The target is a DUF6265 domain-containing protein from Stigmatella aurantiaca.

Target sequence: MSQFGWLAGSWHAEDGTTYLEETWSPPEGDSMIGMFRAVKDGTAGFYELMAIEREGDGIVLRMLHFGPQFTPHEGDGRPMKYALVETAGAQQATFETSSEDRVRRIVYRLQQDRTLHIDLLNQEGTPVEQFTLVR

Starting nanobody, numbered sequentially along the chain: QVQLVETGGGLVQAGGSLRLSCATSGFDFSHSILGWYRQAPGKERELVASITMLDRTNYADSVKGRFTISRDNAKNTISLEMNSLKPDDTAVYYCNIGYPYTNEGDNWGQGTQVTVSS

A model of the two together, with the target as the first chain:
């Protein structure tokens, strides 16, 4: 888990009336816990809870998504699960799912200018969403 | 109950323009991914354009530069401006609203016919 120490801390972005925040715990033992929220026009409307966990011989990213009042987005209440498929040094991690969901691949990348880039990619590798966050 | 109603379809000459609109209710519009899809006879439904809650847009290659998706959070409406229309754009157009990470789900409108004549 120490290989993900570069992701730990608080990251944010502001654009107009939109505020984005992502926070990760330091790696301890076999896990890290994180959260993301989007605040638009002063109202929080999207939340994400995350964990990066060792599971057997691999590493997985688990996620739950919520609207206002923590209304769950996952219909069965089970977390979405992405397997770690690639790292590049201590500054990039790629997670993938085989499910039929809109977001198929998630890429975390710490750039040399110390910005955190997060790419959410579909099956074709086209961005569904991209974030650029700063400390 | 989630409802989506498309309007603005019709018959137009090649090179012409149309503006589609989709009125939505019963879903969390402001924190959704919104899309326009189309289905021509004998073909599978295909994504035309999508827009995220952060206003990131994606377009099919066949419409890029000609079509523009937008949203109005105050009115819970999705729009598609279609310019430089071609006969190959002839299809039933559907709007969709869903959550950002999961699949498109079951929230579809009834569709509006767009017919482009040569």
């Amino acid at each position: 888990m120490s290989q993900f120490g570069w992701l730990a801390g608080s990251w944010h972005a502001e654009d107009g009336t939109t505020y984005l925040e992502e926070t990760w715990s330091p790696p301890e033992g076999d896990s890290m816990i994180g959260m993301f929220r989007a605040v638009k026009d002063g109202t929080a409307g999207f939340y994400e809870l995350m964990a990066i966990e060792r599971e057997g011989d691999g590493i997985v990213l688990r996620m739950l998504h919520f609207g206002p009042q923590f209304t769950p987005h996952e219909g069965d209440g089970r977390p979405m699960k992405y397997a770690l498929v690639e790292t590049a040094g201590a500054q990039q991690a790629t997670f993938e799912t085989s499910s039929e969901d809109r977001v198929r691949r998630i890429v975390y990348r710490l750039q040399q200018d110390r910005t955190l880039h997060i790419d959410l990619l579909n099956q074709e590798g086209t961005p569904v969403e991209q974030f650029t966050l700063v400390r | 109950q989630v409802q989506l109603v498309e309007t603005g379809g019709g018959l137009v000459q090649a090179g012409g323009s149309l503006r589609l609109s989709c009125a939505t209710s019963g879903f969390d519009f402001s924190h959704s991914i919104l899309g326009w899809y189309r289905q021509a006879p004998g073909k599978e439904r295909e994504l035309v354009a999508s827009i995220t809650m952060l206003d990131r847009t994606n377009y099919a290659d066949s419409v890029k530069g000609r079509f523009t998706i937008s949203r109005d959070n105050a009115k819970n409406t999705i729009s598609l401006e279609m310019n430089s229309l071609k006969p190959d754009d002839t299809a039933v157009y559907y709007c969709n609203i869903g959550y950002p990470y999961t699949n498109e789900g079951d929230n579809w409108g009834q569709g509006t016919q767009v017919t482009v004549s040569s």

All structures and binding effects described here are predicted by computation, and none has been measured.

Step 1, L54A+R56G, is predicted to be severely damaging, and the variant cannot be placed reliably on the target. In the starting design, which serves as the baseline, these CDR2 residues cover a target strand: L54 lies against target L20, E129 and F131, while R56 contacts target E129 and hydrogen-bonds to Q130. Truncating both probably leaves too little surface to hold the loop there.

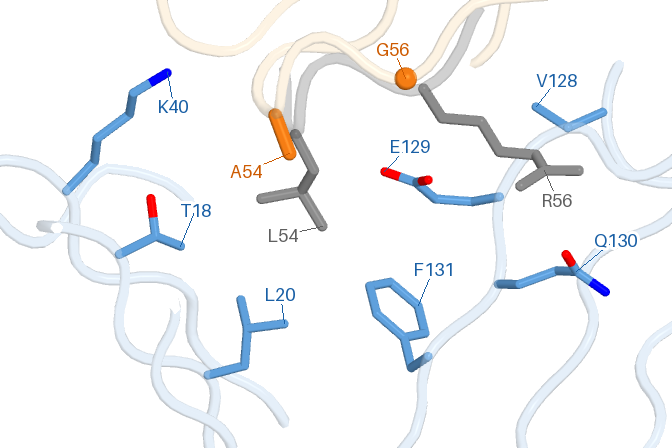
L54A+R56G laid onto the baseline pose near target L20, E129, Q130 and F131, with old side chains gray, new ones orange and target residues blue. Only one of the repeated predictions is pictured each time, with dashes for its possible hydrogen bonds; only those that persist from model to model count as bonds in the text.

Step 2 mutates CDR3 with P100R+Y101F+T102I, and the prediction is again severe damage, with no dependable complex. Baseline P100 touches target F46, Y101 fills a largely hydrophobic pocket lined by target F46, M63, H65, M80, V103 and L120, and T102 pairs with the backbone of target R102. Phenylalanine cannot keep the hydrogen bond from Y101 to target E48, and arginine brings charge to the pocket's edge, but their effects cannot be separated.

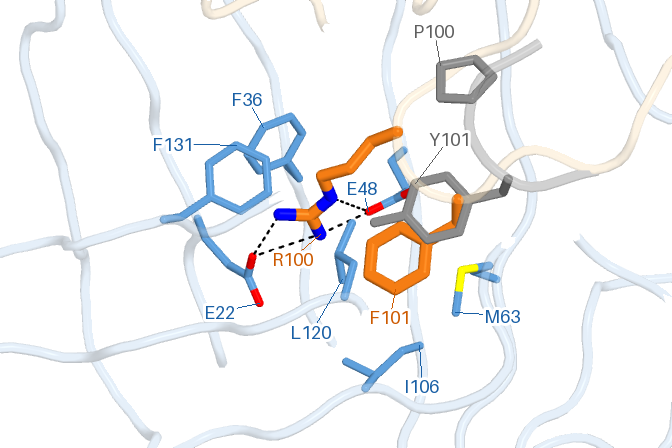
Y101F and P100R with target F36, E48, M63 and L120.

In step 3, L54D+R56D is predicted to be highly damaging and yields no credible binding geometry. Two carboxylates replace side chains that rest on target E129, so charge repulsion plausibly compounds the loss of leucine's nonpolar contacts.

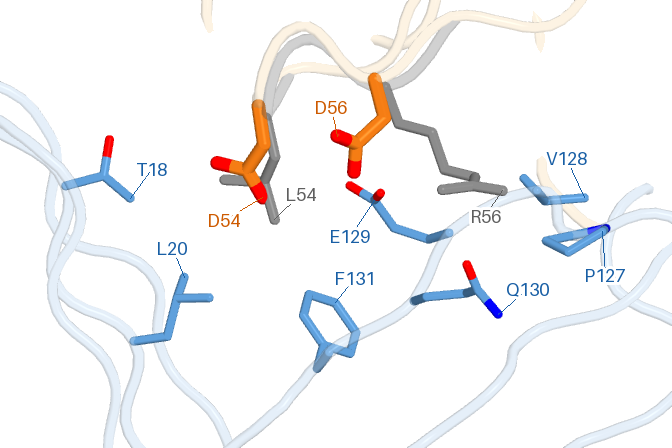
L54D+R56D laid onto the baseline pose near target L20, E129 and F131.

Step 4, the single CDR3 mutation N103Y, is predicted to do severe damage, leaving the binder's position unresolved. Baseline N103 hydrogen-bonds to target R102 through its backbone, which tyrosine could also do. The contacts therefore do not explain the result, although the ring may be too bulky here.

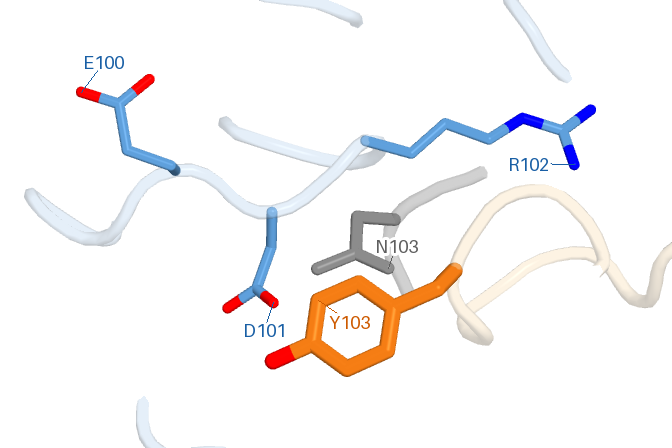
N103Y beside target E100, D101 and R102.

Step 5, T52S+Y101L, is predicted to be advantageous and becomes the baseline. In CDR2, S52 keeps the hydrogen bond to target E129 with less packing. L101 gives up target F46 and E48 but retains the rest of the pocket and the backbone pairing with target R102 and V103. Nearby, binder T102 trades its own backbone pairing for contact with target H73 and M80, and binder R56 bonds to the backbone of target P127. These adjustments may contribute, but neither mutation can be credited alone.

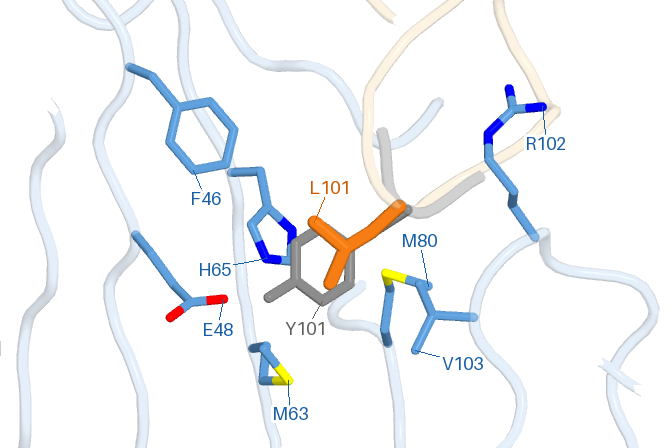
Y101L among target F46, E48, M63, H65 and M80.

In step 6, the CDR1 mutation H31F is predicted to be advantageous, and it is carried forward. Histidine touches only target G45, whereas phenylalanine spreads across target A38, K40, G45 and F46. Small side chains leave this part of the target sheet exposed, which probably suits a broad hydrophobic ring. Binder L54 also gains a backbone hydrogen bond to target E129.

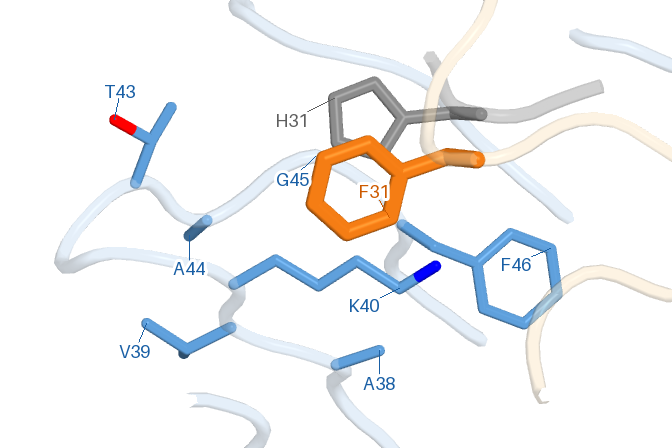
H31F over target A38, K40, G45 and F46.

Step 7, S30D+L101Y, is predicted to be tolerated, with no clear gain, so the baseline stays. In CDR1, D30 keeps the backbone hydrogen bond to target K40 without forming a salt bridge. Y101 recovers target F46 and M63 and the hydrogen bond to E48. The pocket appears to accept either leucine or tyrosine.

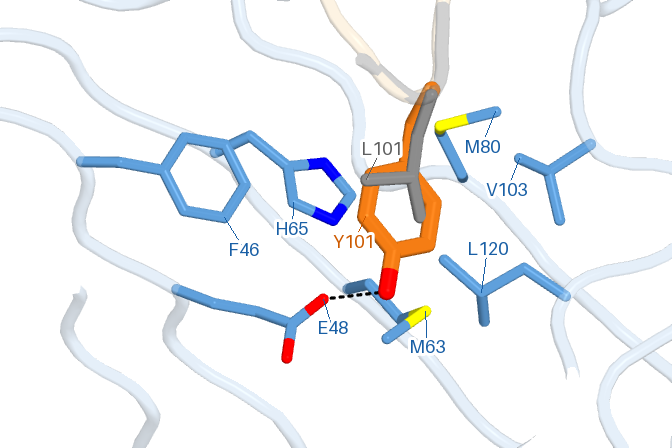
L101Y with target F46, E48, M63 and H65.

For step 8, F31N+L54N, the prediction is severe damage and no settled pose. Small polar amides replace both the ring covering target A38 and F46 and the leucine against target L20 and F131. CDR1 and CDR2 probably lose their hydrophobic footholds together.

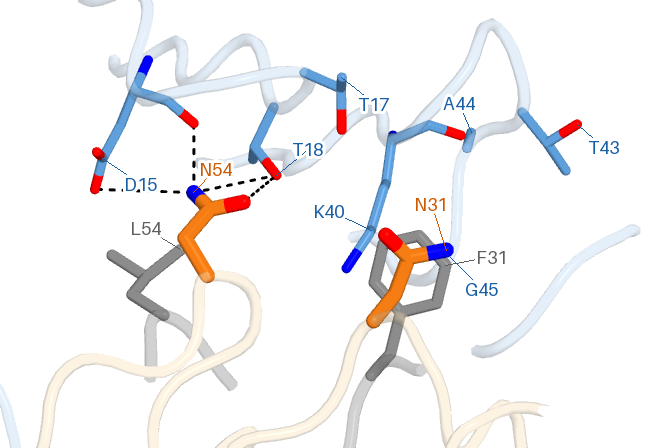
F31N+L54N near target D15, T18, K40 and G45.

Step 9, F31K+G98M, is likewise predicted to be very damaging, with no reliable placement. Lysine removes the ring and puts positive charge near target K40. In CDR3, methionine adds bulk where glycine only grazes target R102. Either could be responsible.

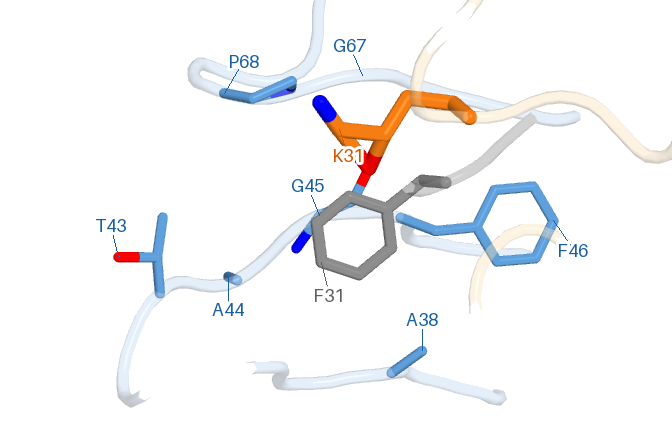
F31K near target A38, G45 and F46.

In step 10, S30L+G98K is predicted to be damaging. L30 keeps the backbone bond to target K40 and adds packing there. K98 presses against target R102, bringing like charges together, and binder I33 loses contact with that arginine. Repulsion is a plausible cause, despite a new salt bridge from binder D55 to target K40.

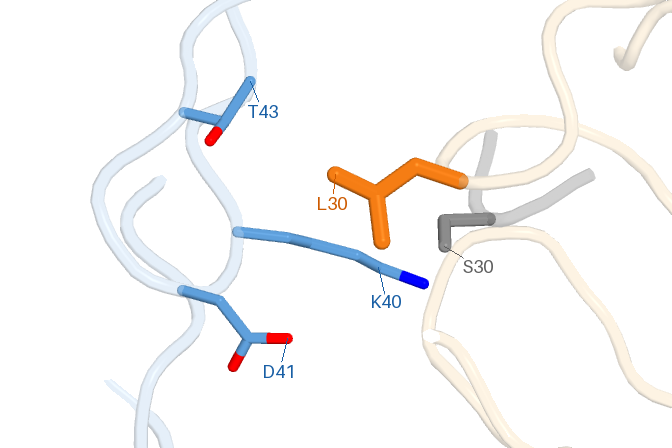
S30L beside target K40, D41 and T43.

Step 11 introduces S52E alone and is predicted to be strongly damaging. Serine's hydrogen bond to target E129 gives way to a glutamate lying against target V128 and E129, and binder L54 loses its backbone bond to E129. The facing carboxylates probably repel, whereas serine and threonine can each donate a hydrogen bond.

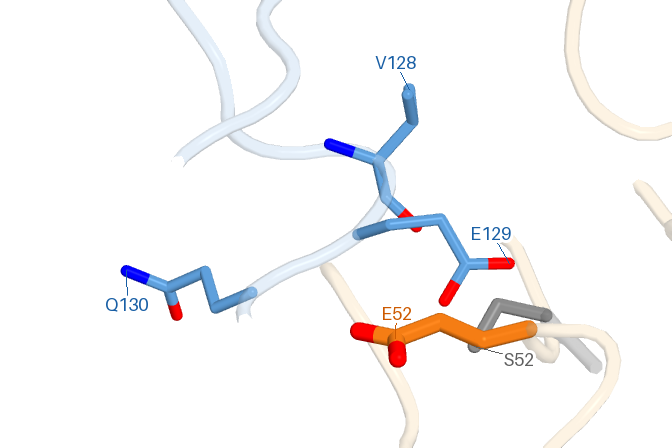
S52E with target V128, E129 and Q130.

R56V, in step 12, is predicted to be tolerated but is not adopted. Arginine's hydrogen bonds to target P127 and Q130 disappear, and valine settles against target P127, V128 and E129. Compact nonpolar packing seems able to replace those bonds, so positive charge appears dispensable here.

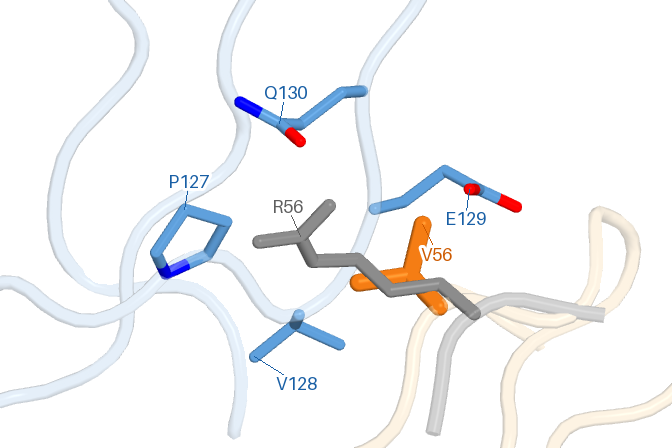
R56V along target P127, V128, E129 and Q130.

Step 13, Y99L in CDR3, is predicted to be damaging. Leucine preserves both the contact with target H73 and the backbone bond to target R102. However, binder M53 and P100 lose target F46, and binder L101 loses target L120. The aromatic ring may help seat the loop in the pocket.

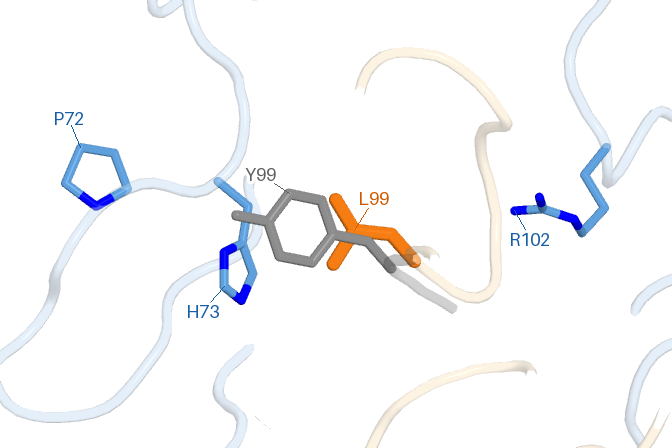
Y99L near target P72, H73 and R102.

Step 14, G98T+Y99R, is predicted to cause heavy damage. T98, like glycine, makes little contact with target R102, while R99 stays against target H73 and adds a hydrogen bond to its backbone. Binder L101, however, loses its backbone pairing with target R102 and V103, which probably outweighs the new bond.

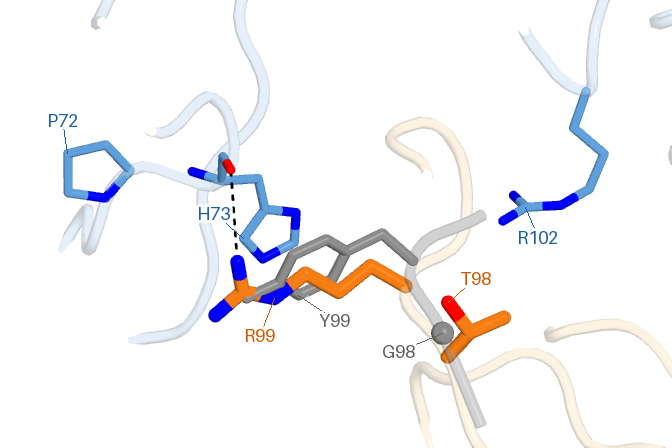
Y99R and G98T near target P72, H73 and R102.

In step 15, F31Q is predicted to be damaging. Glutamine retains only target G45, much like the original histidine, and gives up target A38, K40 and F46. This mirrors step 6 and supports the inference that hydrophobic coverage matters here.

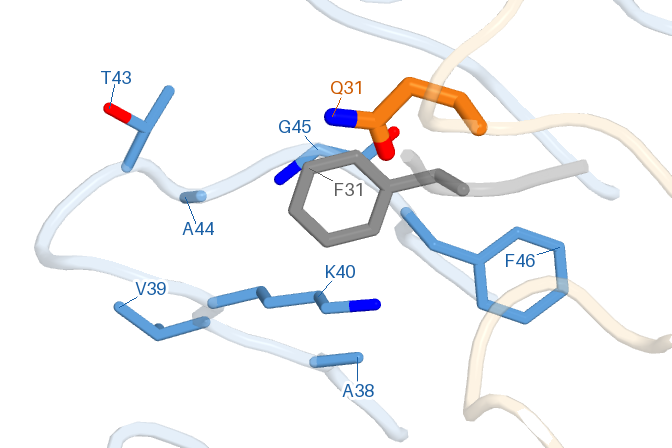
F31Q over target A38, K40, G45 and F46.

Severe damage is the prediction for step 16, S30Y+F31L+P100T, which gives no trustworthy complex. The mutations enlarge the residue beside target K40, remove the ring from target G45 and F46, and replace the proline that also touches F46. Disturbing that patch from both CDR1 and CDR3 may be the cause, but no single mutation is isolated.

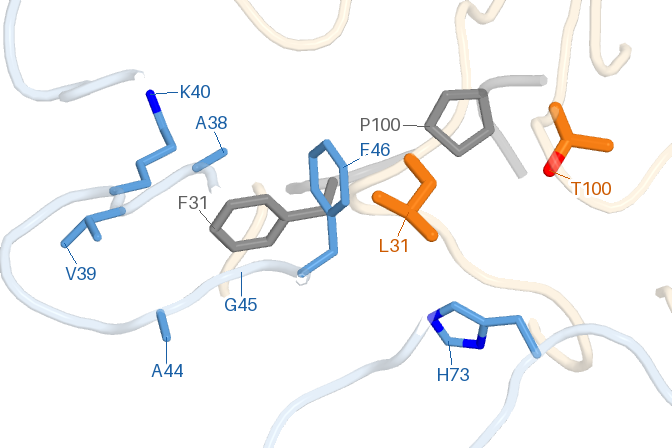
F31L and P100T near target A38, G45, F46 and H73.

Step 17, R56V+P100L+L101Y, is predicted to be advantageous and becomes the baseline. V56 lies along target P127 to Q130, and Y101 again fills the pocket and bonds to target E48. Where proline touches target F46, L100 reaches target L120 and E129 and makes a backbone hydrogen bond to target R102. R56V alone and L101Y with S30D are roughly neutral, which points toward P100L, although the gain may require the combination.

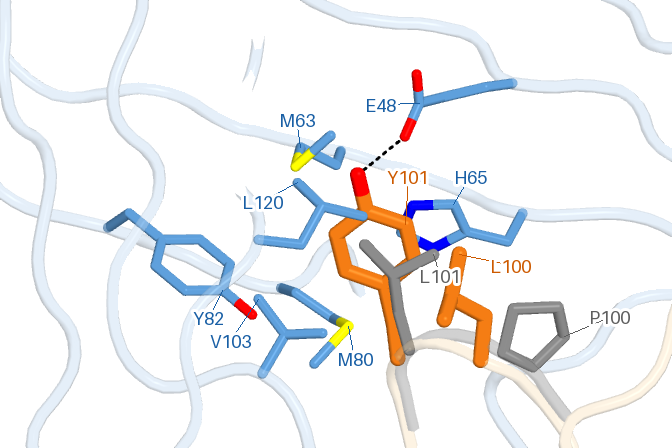
L101Y and P100L with target E48, M63, M80 and L120.

Step 18, D28E+L54K+Y99N, is predicted to be severely damaging. In CDR1, E28 keeps the contact with target P68. K54 stays against target E129 and F131 and adds a salt bridge to D15, while N99 gains a hydrogen bond to target H73 and contact with H65. Meanwhile, binder L100 loses its bond to target R102 and binder Y101 loses target F46. The new polar contacts apparently cannot compensate for a less well seated CDR3.

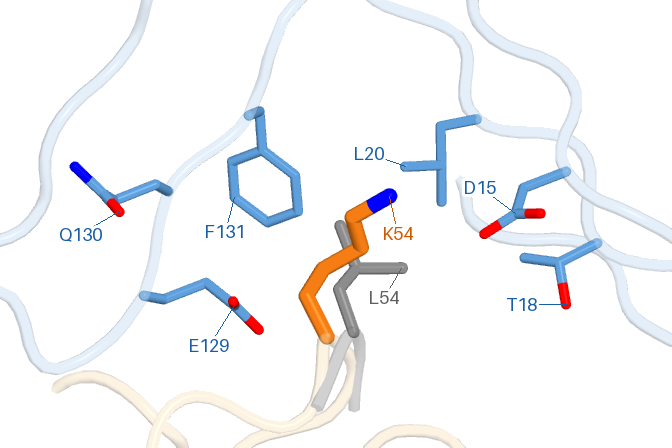
L54K near target D15, L20, E129 and F131.

The best design is that of step 17, which carries H31F+T52S+R56V+P100L relative to the start, with Y101 restored. It has a confidently modelled interface and is predicted to bind far better than the starting nanobody.

Final sequence: QVQLVETGGGLVQAGGSLRLSCATSGFDFSFSILGWYRQAPGKERELVASISMLDVTNYADSVKGRFTISRDNAKNTISLEMNSLKPDDTAVYYCNIGYLYTNEGDNWGQGTQVTVSS

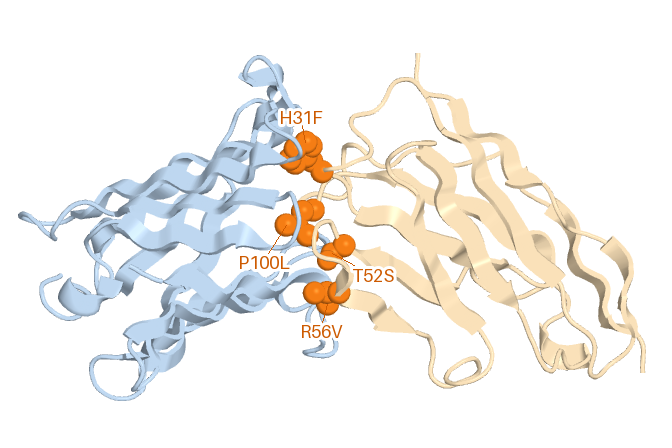
The final complex, with the target pale blue, the binder pale orange and side chains that differ from the start as orange spheres.

Against this target, the predictions favor a hydrophobic CDR3 anchor supported by CDR1 and CDR2. Binder position 101 wants tyrosine or leucine in the pocket around target H65, M80, V103 and L120, with its backbone paired to target R102 and V103. The best design flanks it with leucine at 100 and tyrosine at 99, the latter against target H73. Binder position 31 favors phenylalanine across the surface from target A38 to F46. In CDR2, the preferred pattern is a small hydroxyl at 52 for target E129, leucine at 54 against target F131, and valine or arginine at 56.

The predictions argue against acidic residues facing target E129, polar replacements for binder F31, loss of the ring at binder Y99, and tyrosine at binder position 103. Replacing binder G98 or L54 also fares poorly, though only in combination with other mutations. An added hydrogen bond or salt bridge is not expected to help if it comes at the cost of the hydrophobic contacts or the CDR3 backbone pairing.